# Substitutions in a minibinder against an iron-sulfur cluster biosynthesis protein

A target proline, ringed by a leucine, a phenylalanine and a tyrosine from the binder, was the landmark of this site. The target was an iron-sulfur cluster biosynthesis family protein from Bacillales, and the 78-residue minibinder met it with helices and a paired strand. All structures and binding changes here were computed, not measured.

Target sequence: MNLSIKQGDTRHAIKAALKDAKGNVVDLTGARVRFVMAKSFTSRMIDREVPIVDNQVMVVFEPGETDEAGKMMAEFRVTYPDGKTETFPTESYITISIQKTLGGV

Starting binder: SNREVEFSLVPEGPEALQLLKRFYRSQRARYLRIGLSEEFVTRQERKMAEAGDDADKLLPVLREINREVEAALARLAQ

Co-folded model of the target and the binder:
């Protein structure tokens, strides 16, 4: 899934359903979810907890988080109440395209 | 397309803001457990209530909570 936003925009909110390999939405009760967004495997731009609402994850971008233009890779890291972890998606990444603005940031 | 994550856009509006407030209010016990002060948490809860449906008032309050949570988590990881 591709998401496109303009550089410096923070008014976009994303709601995401995390599904297992069978297509079932995982139970996030008591879990914590981190959103990780990176330009490259060695350059993280976002790595923080994000809210869980109605068993889905909400990402509300903060000031500065969309300031660099480019195609970013993203994923969710879930820590369940028993301490076990899981990464979504398990194959590939979410692509977030942050498009350069004519006015700059 | 990646079928393990299914996205939807959430309209910026009263419904999304109320969902966010509900989440943050539900986290009080955890915030205290990871080391946020009761004074800070109570102040943010008051500010969330006072913000109503106004994103310009609400979102800065949530961002401040996010920053304190990440700082607390980083300290616990040491």
């Amino acid at each position: 899934m591709n998401l496109s936003i303009k550089q410096g925009d923070t008014r976009h909110a994303i709601k995401a359903a995390l599904k297992d390999a069978k297509g079932n939405v995982v139970d996030l009760t008591g879990a914590r979810v981190r959103f990780v967004m990176a330009k490259s495997f060695t350059s993280r731009m976002i790595d923080r907890e994000v809210p869980i609402v109605d068993n889905q994850v909400m990402v509300v971008f903060e000031p500065g988080e969309t300031d660099e233009a480019g195609k970013m890779m993203a994923e969710f890291r879930v820590t369940y109440p028993d301490g076990k972890t899981e990464t979504f998606p398990t194959e590939s990444y979410i692509t977030i395209s942050i498009q350069k603005t004519l006015g700059g940031v | 397309s990646n079928r393990e994550v299914e996205f939807s856009l959430v309209p910026e509006g009263p419904e999304a803001l109320q969902l966010l407030k509900r989440f943050y209010r539900s986290q009080r016990a955890r915030y205290l457990r990871i080391g946020l002060s009761e004074e800070f948490v109570t102040r943010q809860e008051r500010k969330m209530a006072e913000a109503g449906d106004d994103a310009d008032k609400l979102l800065p309050v949530l961002r401040e909570i996010n920053r304190e949570v990440e700082a607390a988590l980083a300290r616990l990881a040491q």

Each variant was built on and compared with the template, the best binder up to that point. Residues belong to the binder unless assigned to the target.

## 1. N2L and F23R

In mutant N2L/F23R, predicted binding was greatly diminished. F23, in the first helix, had rested on target P51 and I52, while loop residue N2 only grazed target E91. The variant could not be placed reliably, so its contacts were unknown. A charge on that nonpolar patch was a plausible cause, though neither substitution was tested alone.

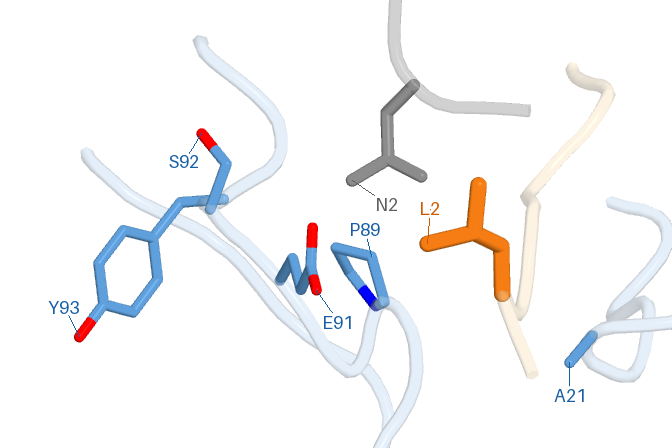
N2L, overlaid on the template's pose near target P89, E91 and Y93, with the old side chain gray, the new one orange and target residues blue. The close-ups each come from a single predicted structure, whose polar contacts are dashed; the description keeps to bonds found in a majority of the models.

## 2. L19P and R63M

L19P with R63M favored binding in the model, and this variant became the template. Position 19, in the first helix, still touched target V53, and position 63, in the third, still touched target E62 and P63. Elsewhere, R3 reached target D20, and L9 and E12 reached target H12, although E12 lost its salt bridge to target R11. The benefit may therefore have been indirect.

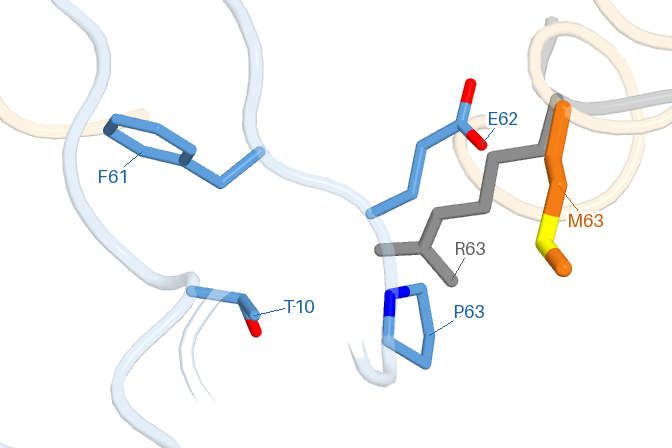
R63M beside target F61, E62 and P63.

## 3. P11Q, M63N and L73Y

Per the model, P11Q, M63N and L73Y together probably lowered affinity. Strand residue 11 loosened against target H12, and the smaller, polar N63 lost target P63. In the third helix, Y73 hydrogen-bonded to target E49 where leucine had packed. Lost packing at any of these sites could have contributed.

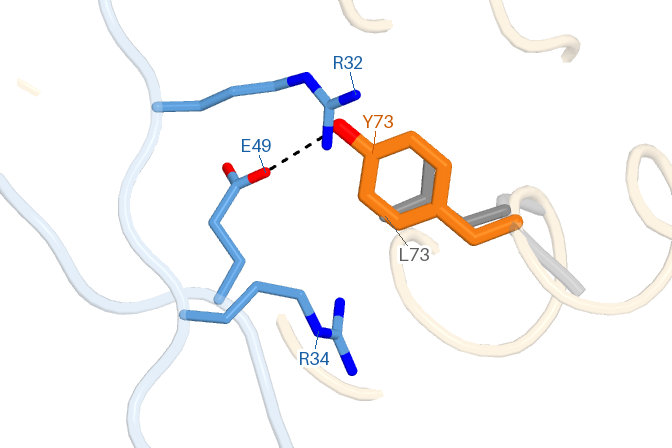
L73Y beside target R32, R34 and E49.

## 4. M63R

Taken alone, M63R was predicted to bind about as tightly as the template, which was retained. Arginine lay against target E62 and P63 as methionine had, presumably through its long aliphatic stem. This reversal pointed to L19P as the likelier source of the gain in variant 2.

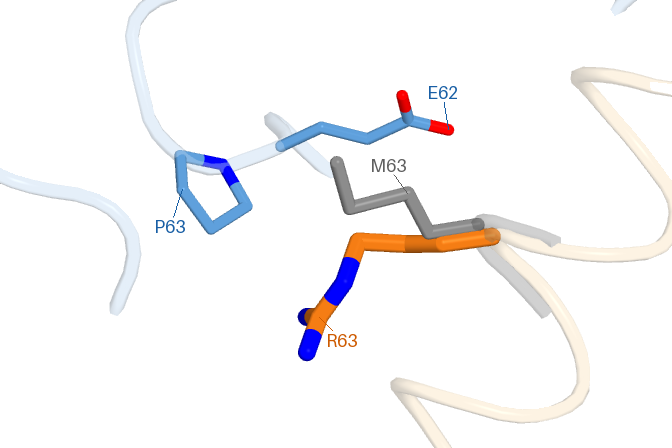
M63R beside target E62 and P63.

## 5. E4L and Y24W

Mutant E4L/Y24W showed diminished binding in the prediction. Strand residue 4 kept its backbone hydrogen bond to target K19, a bond that needs no particular side chain. In the first helix, W24 lost tyrosine's contact with target P51, and L20 left target V60. The bulkier ring may have fitted poorly there.

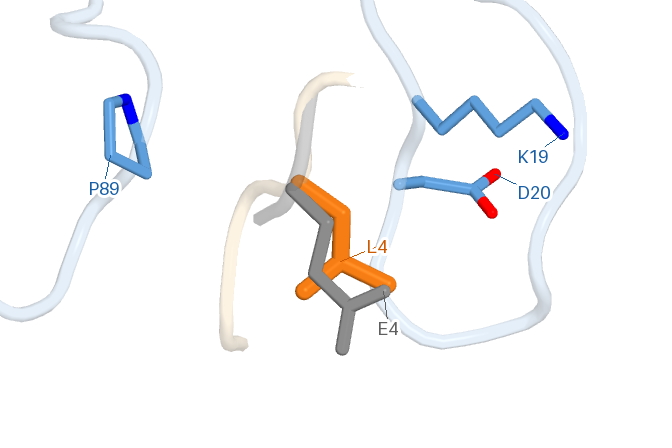
E4L beside target K19, D20 and P89.

## 6. F23L, Y24P and M63F

F23L, Y24P and M63F within the binding region strongly disfavored modelled binding. L23 kept target P51 but lost target I52, and P24 made no lasting contact. Proline lacks the amide hydrogen a helix uses, so it may also have distorted the backbone. F63 spread across target V60 through P63, but that did not rescue the combination.

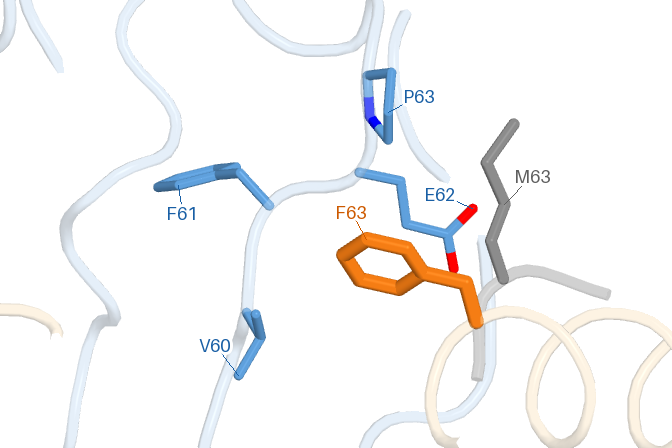
M63F beside target V60, F61, E62 and P63.

## 7. E12Y

According to the model, E12Y probably boosted affinity, and it was carried forward. This loop position kept its backbone hydrogen bond to target R11 and its packing against target R11 and H12, while the ring also reached target A13 and V60. As the only substitution, it earned the credit, likely by covering nonpolar surface that suited glutamate poorly.

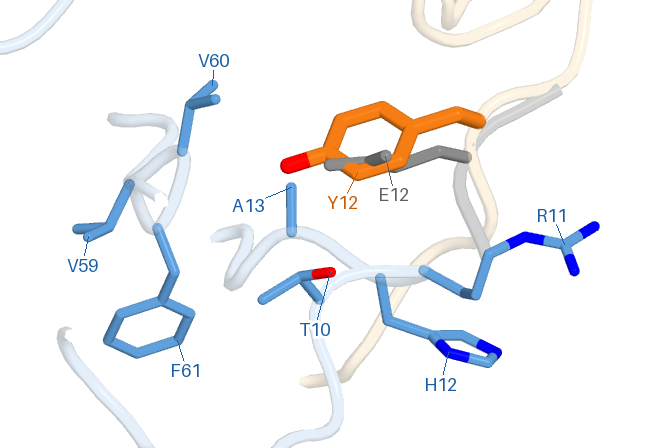
E12Y among target R11, H12, A13 and V60.

## 8. N2L, R30Y and M63K

The N2L/R30Y/M63K variant was expected to bind about as tightly as the template and was not kept. L2 lost a hydrogen bond to target E91, and K63 lost contact with target P63. In the first helix, Y30 traded a salt bridge with target E49 for a hydrogen bond and removed a positive charge beside target R32, effects that may have cancelled. Tolerance of N2L here cast further suspicion on F23R in variant 1.

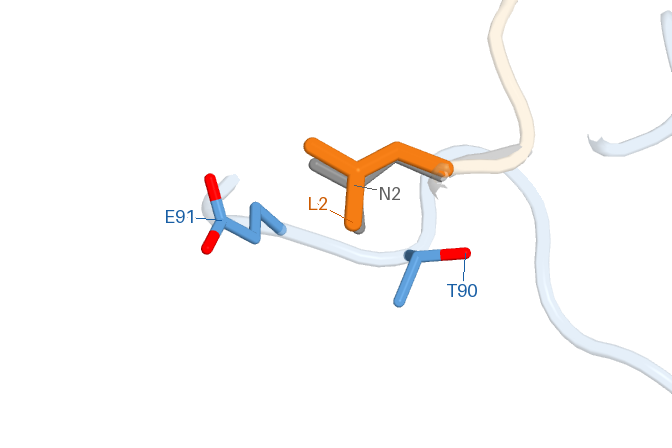
N2L beside target T90 and E91.

## 9. R3L

In mutant R3L, predicted binding was preserved, and the template stayed. This loop residue gave up a salt bridge to target E86 and a hydrogen bond to the backbone of target T87. Leucine retained the packing and the backbone bonds to target T90, which apparently sufficed.

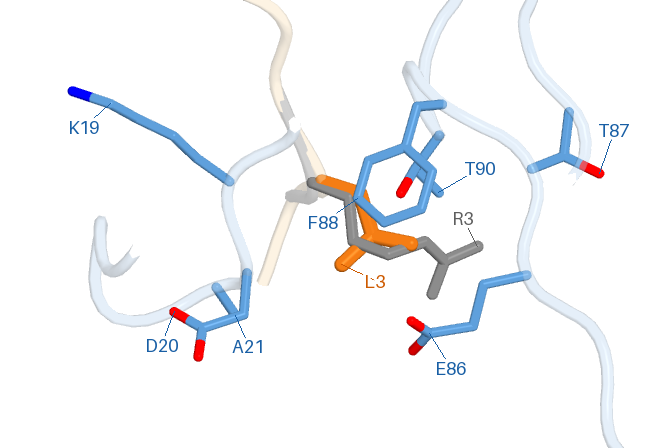
R3L among target D20, E86, T87, F88 and T90.

## 10. F7M, P19G and M63R

F7M, P19G and M63R together favored computed binding and gave the next template. On the strand, flexible M7 kept phenylalanine's contacts with target I14, A16 and I94 and also touched target M1 and L3. G19 scarcely met target V53, while R63 hydrogen-bonded to the backbone of target F61. Salt bridges also formed from R22 to target D54 and from R67 to target E62. No substitution could be credited separately, though M63R alone had earlier been neutral.

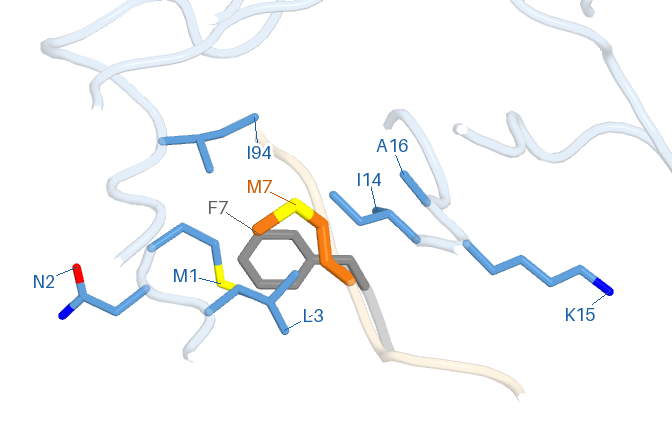
F7M among target M1, L3, I14, A16 and I94.

## 11. E4Y and M7N

Per the model, E4Y with M7N probably did not alter affinity, and neither was adopted. Y4 added packing against target D20 and A21, whereas the shorter, polar N7 lost target M1, I14 and I94. Either the changes offset each other or methionine's reach mattered less than it appeared to.

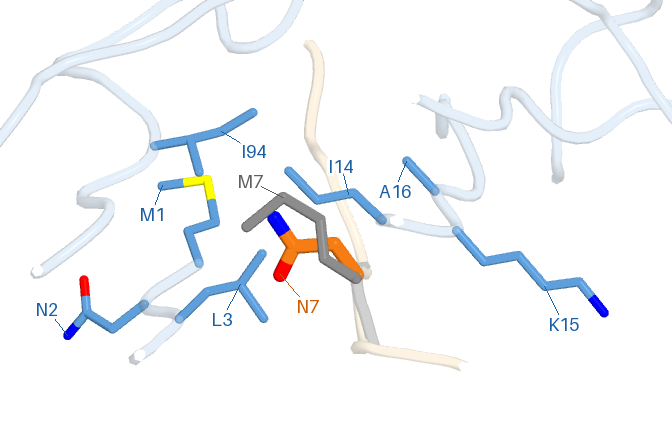
M7N among target M1, L3, I14, A16 and I94.

## 12. S8E and A49D

The S8E/A49D variant roughly matched the template in predicted affinity and was set aside. Strand residue 8 kept its backbone hydrogen bond to target K15, but glutamate formed no salt bridge with that lysine. Position 49, in the second helix, had no persistent target contact before or after.

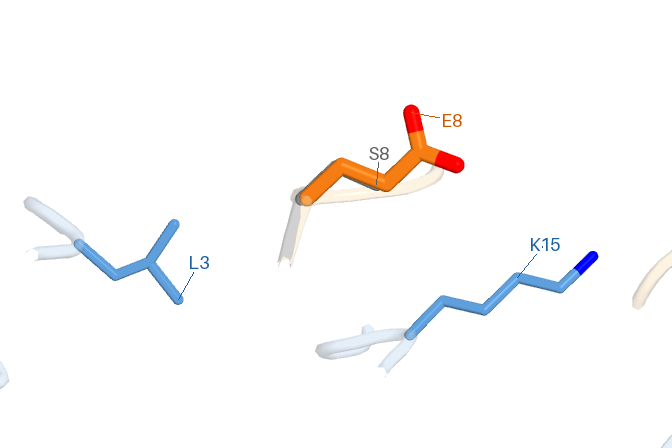
S8E beside target L3 and K15.

## 13. E6Y, M7Y and E70W

For mutant E6Y/M7Y/E70W, computed binding was diminished. Strand residue 6 lost its salt bridge to target K19, and Y7 lost target I14 while hydrogen-bonding to the backbone of target M1. In the third helix, W70 gave up a salt bridge to target R34 and a hydrogen bond to the backbone of target E49. Removing acids that faced basic residues was a plausible cost, but could not be separated from M7Y.

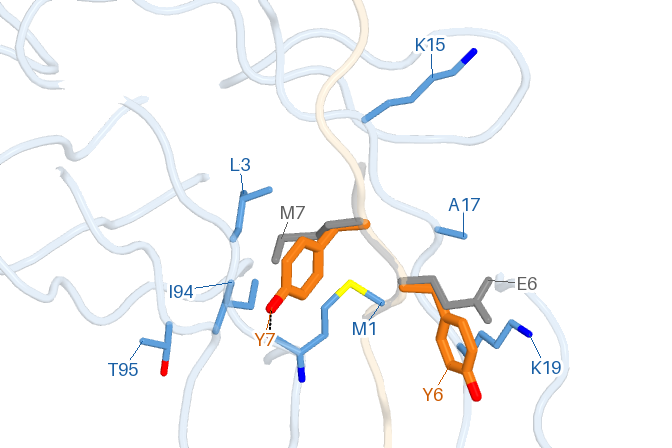
M7Y and E6Y near target M1, L3, A17, K19 and I94.

## 14. R22I and R30G

R22I and R30G, both in the first helix, had a neutral influence on modelled binding, leaving the template unchanged. Both positions lost steady contact, including salt bridges to target D54 and E49 respectively. Such pairs may contribute little when water competes for the charges.

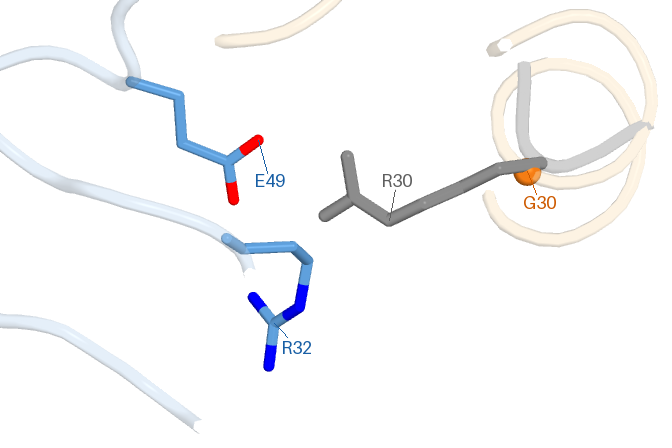
R30G beside target R32 and E49.

## 15. R63F

By the model's estimate, R63F probably left affinity unchanged, so arginine remained. The ring lay along target V60 through P63 but could not supply arginine's hydrogen bond to the backbone of target F61. Broader contact brought no evident advantage.

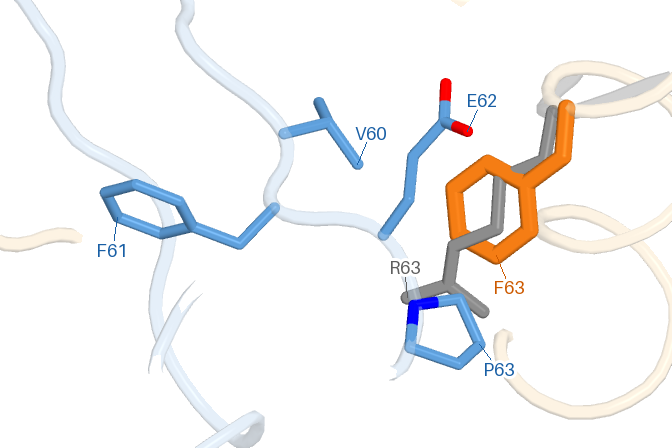
R63F beside target V60, F61, E62 and P63.

## 16. E4Y and R30K

The E4Y/R30K variant was predicted to bind about as tightly as the template and did not replace it. Y4 again met target D20 and A21, and K30 kept the salt bridge to target E49 while clearing target R32. Losses elsewhere, including the R67 salt bridge to target E62, may have balanced these changes.

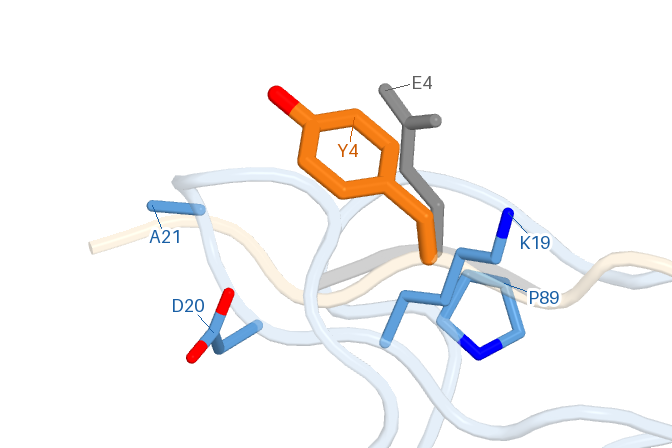
E4Y beside target K19, D20 and A21.

## The best design and what the target wants

The best design was variant 10, which differed from the start by F7M, E12Y and L19G. It ranked far above the start in predicted binding, with a confidently modelled interface.

Final binder: SNREVEMSLVPYGPEALQGLKRFYRSQRARYLRIGLSEEFVTRQERKMAEAGDDADKLLPVLREINREVEAALARLAQ

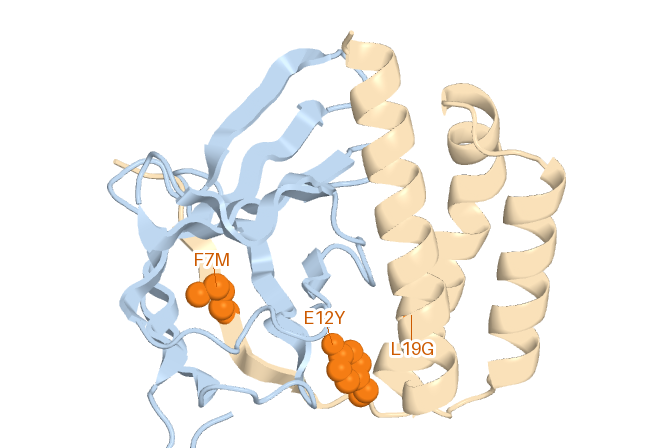
The final complex, with the target pale blue, the binder pale orange and side chains that differ from the start as orange spheres.

The predictions favored a binder strand paired through its backbone with target A13, K15, A17 and K19, with nonpolar V5, M7 and L9 against the target, although asparagine was tolerated at position 7 alongside E4Y. The clearest single preference was tyrosine at 12, reaching target A13 and V60. The better designs kept L20, F23 and Y24 around target P51, and glutamates at 6 and 70 opposite target K19 and R34. They carried proline or glycine at 19, for reasons the contacts did not explain.

Positions 3, 8, 22, 30 and 63 accepted quite different side chains with little predicted effect. The changes to avoid, all inferred from combined substitutions, were a charged or smaller residue at 23, tryptophan or proline at 24, aromatic replacements for the glutamates at 6 and 70, and polar replacements that loosened packing at 11, 63 and 73 together.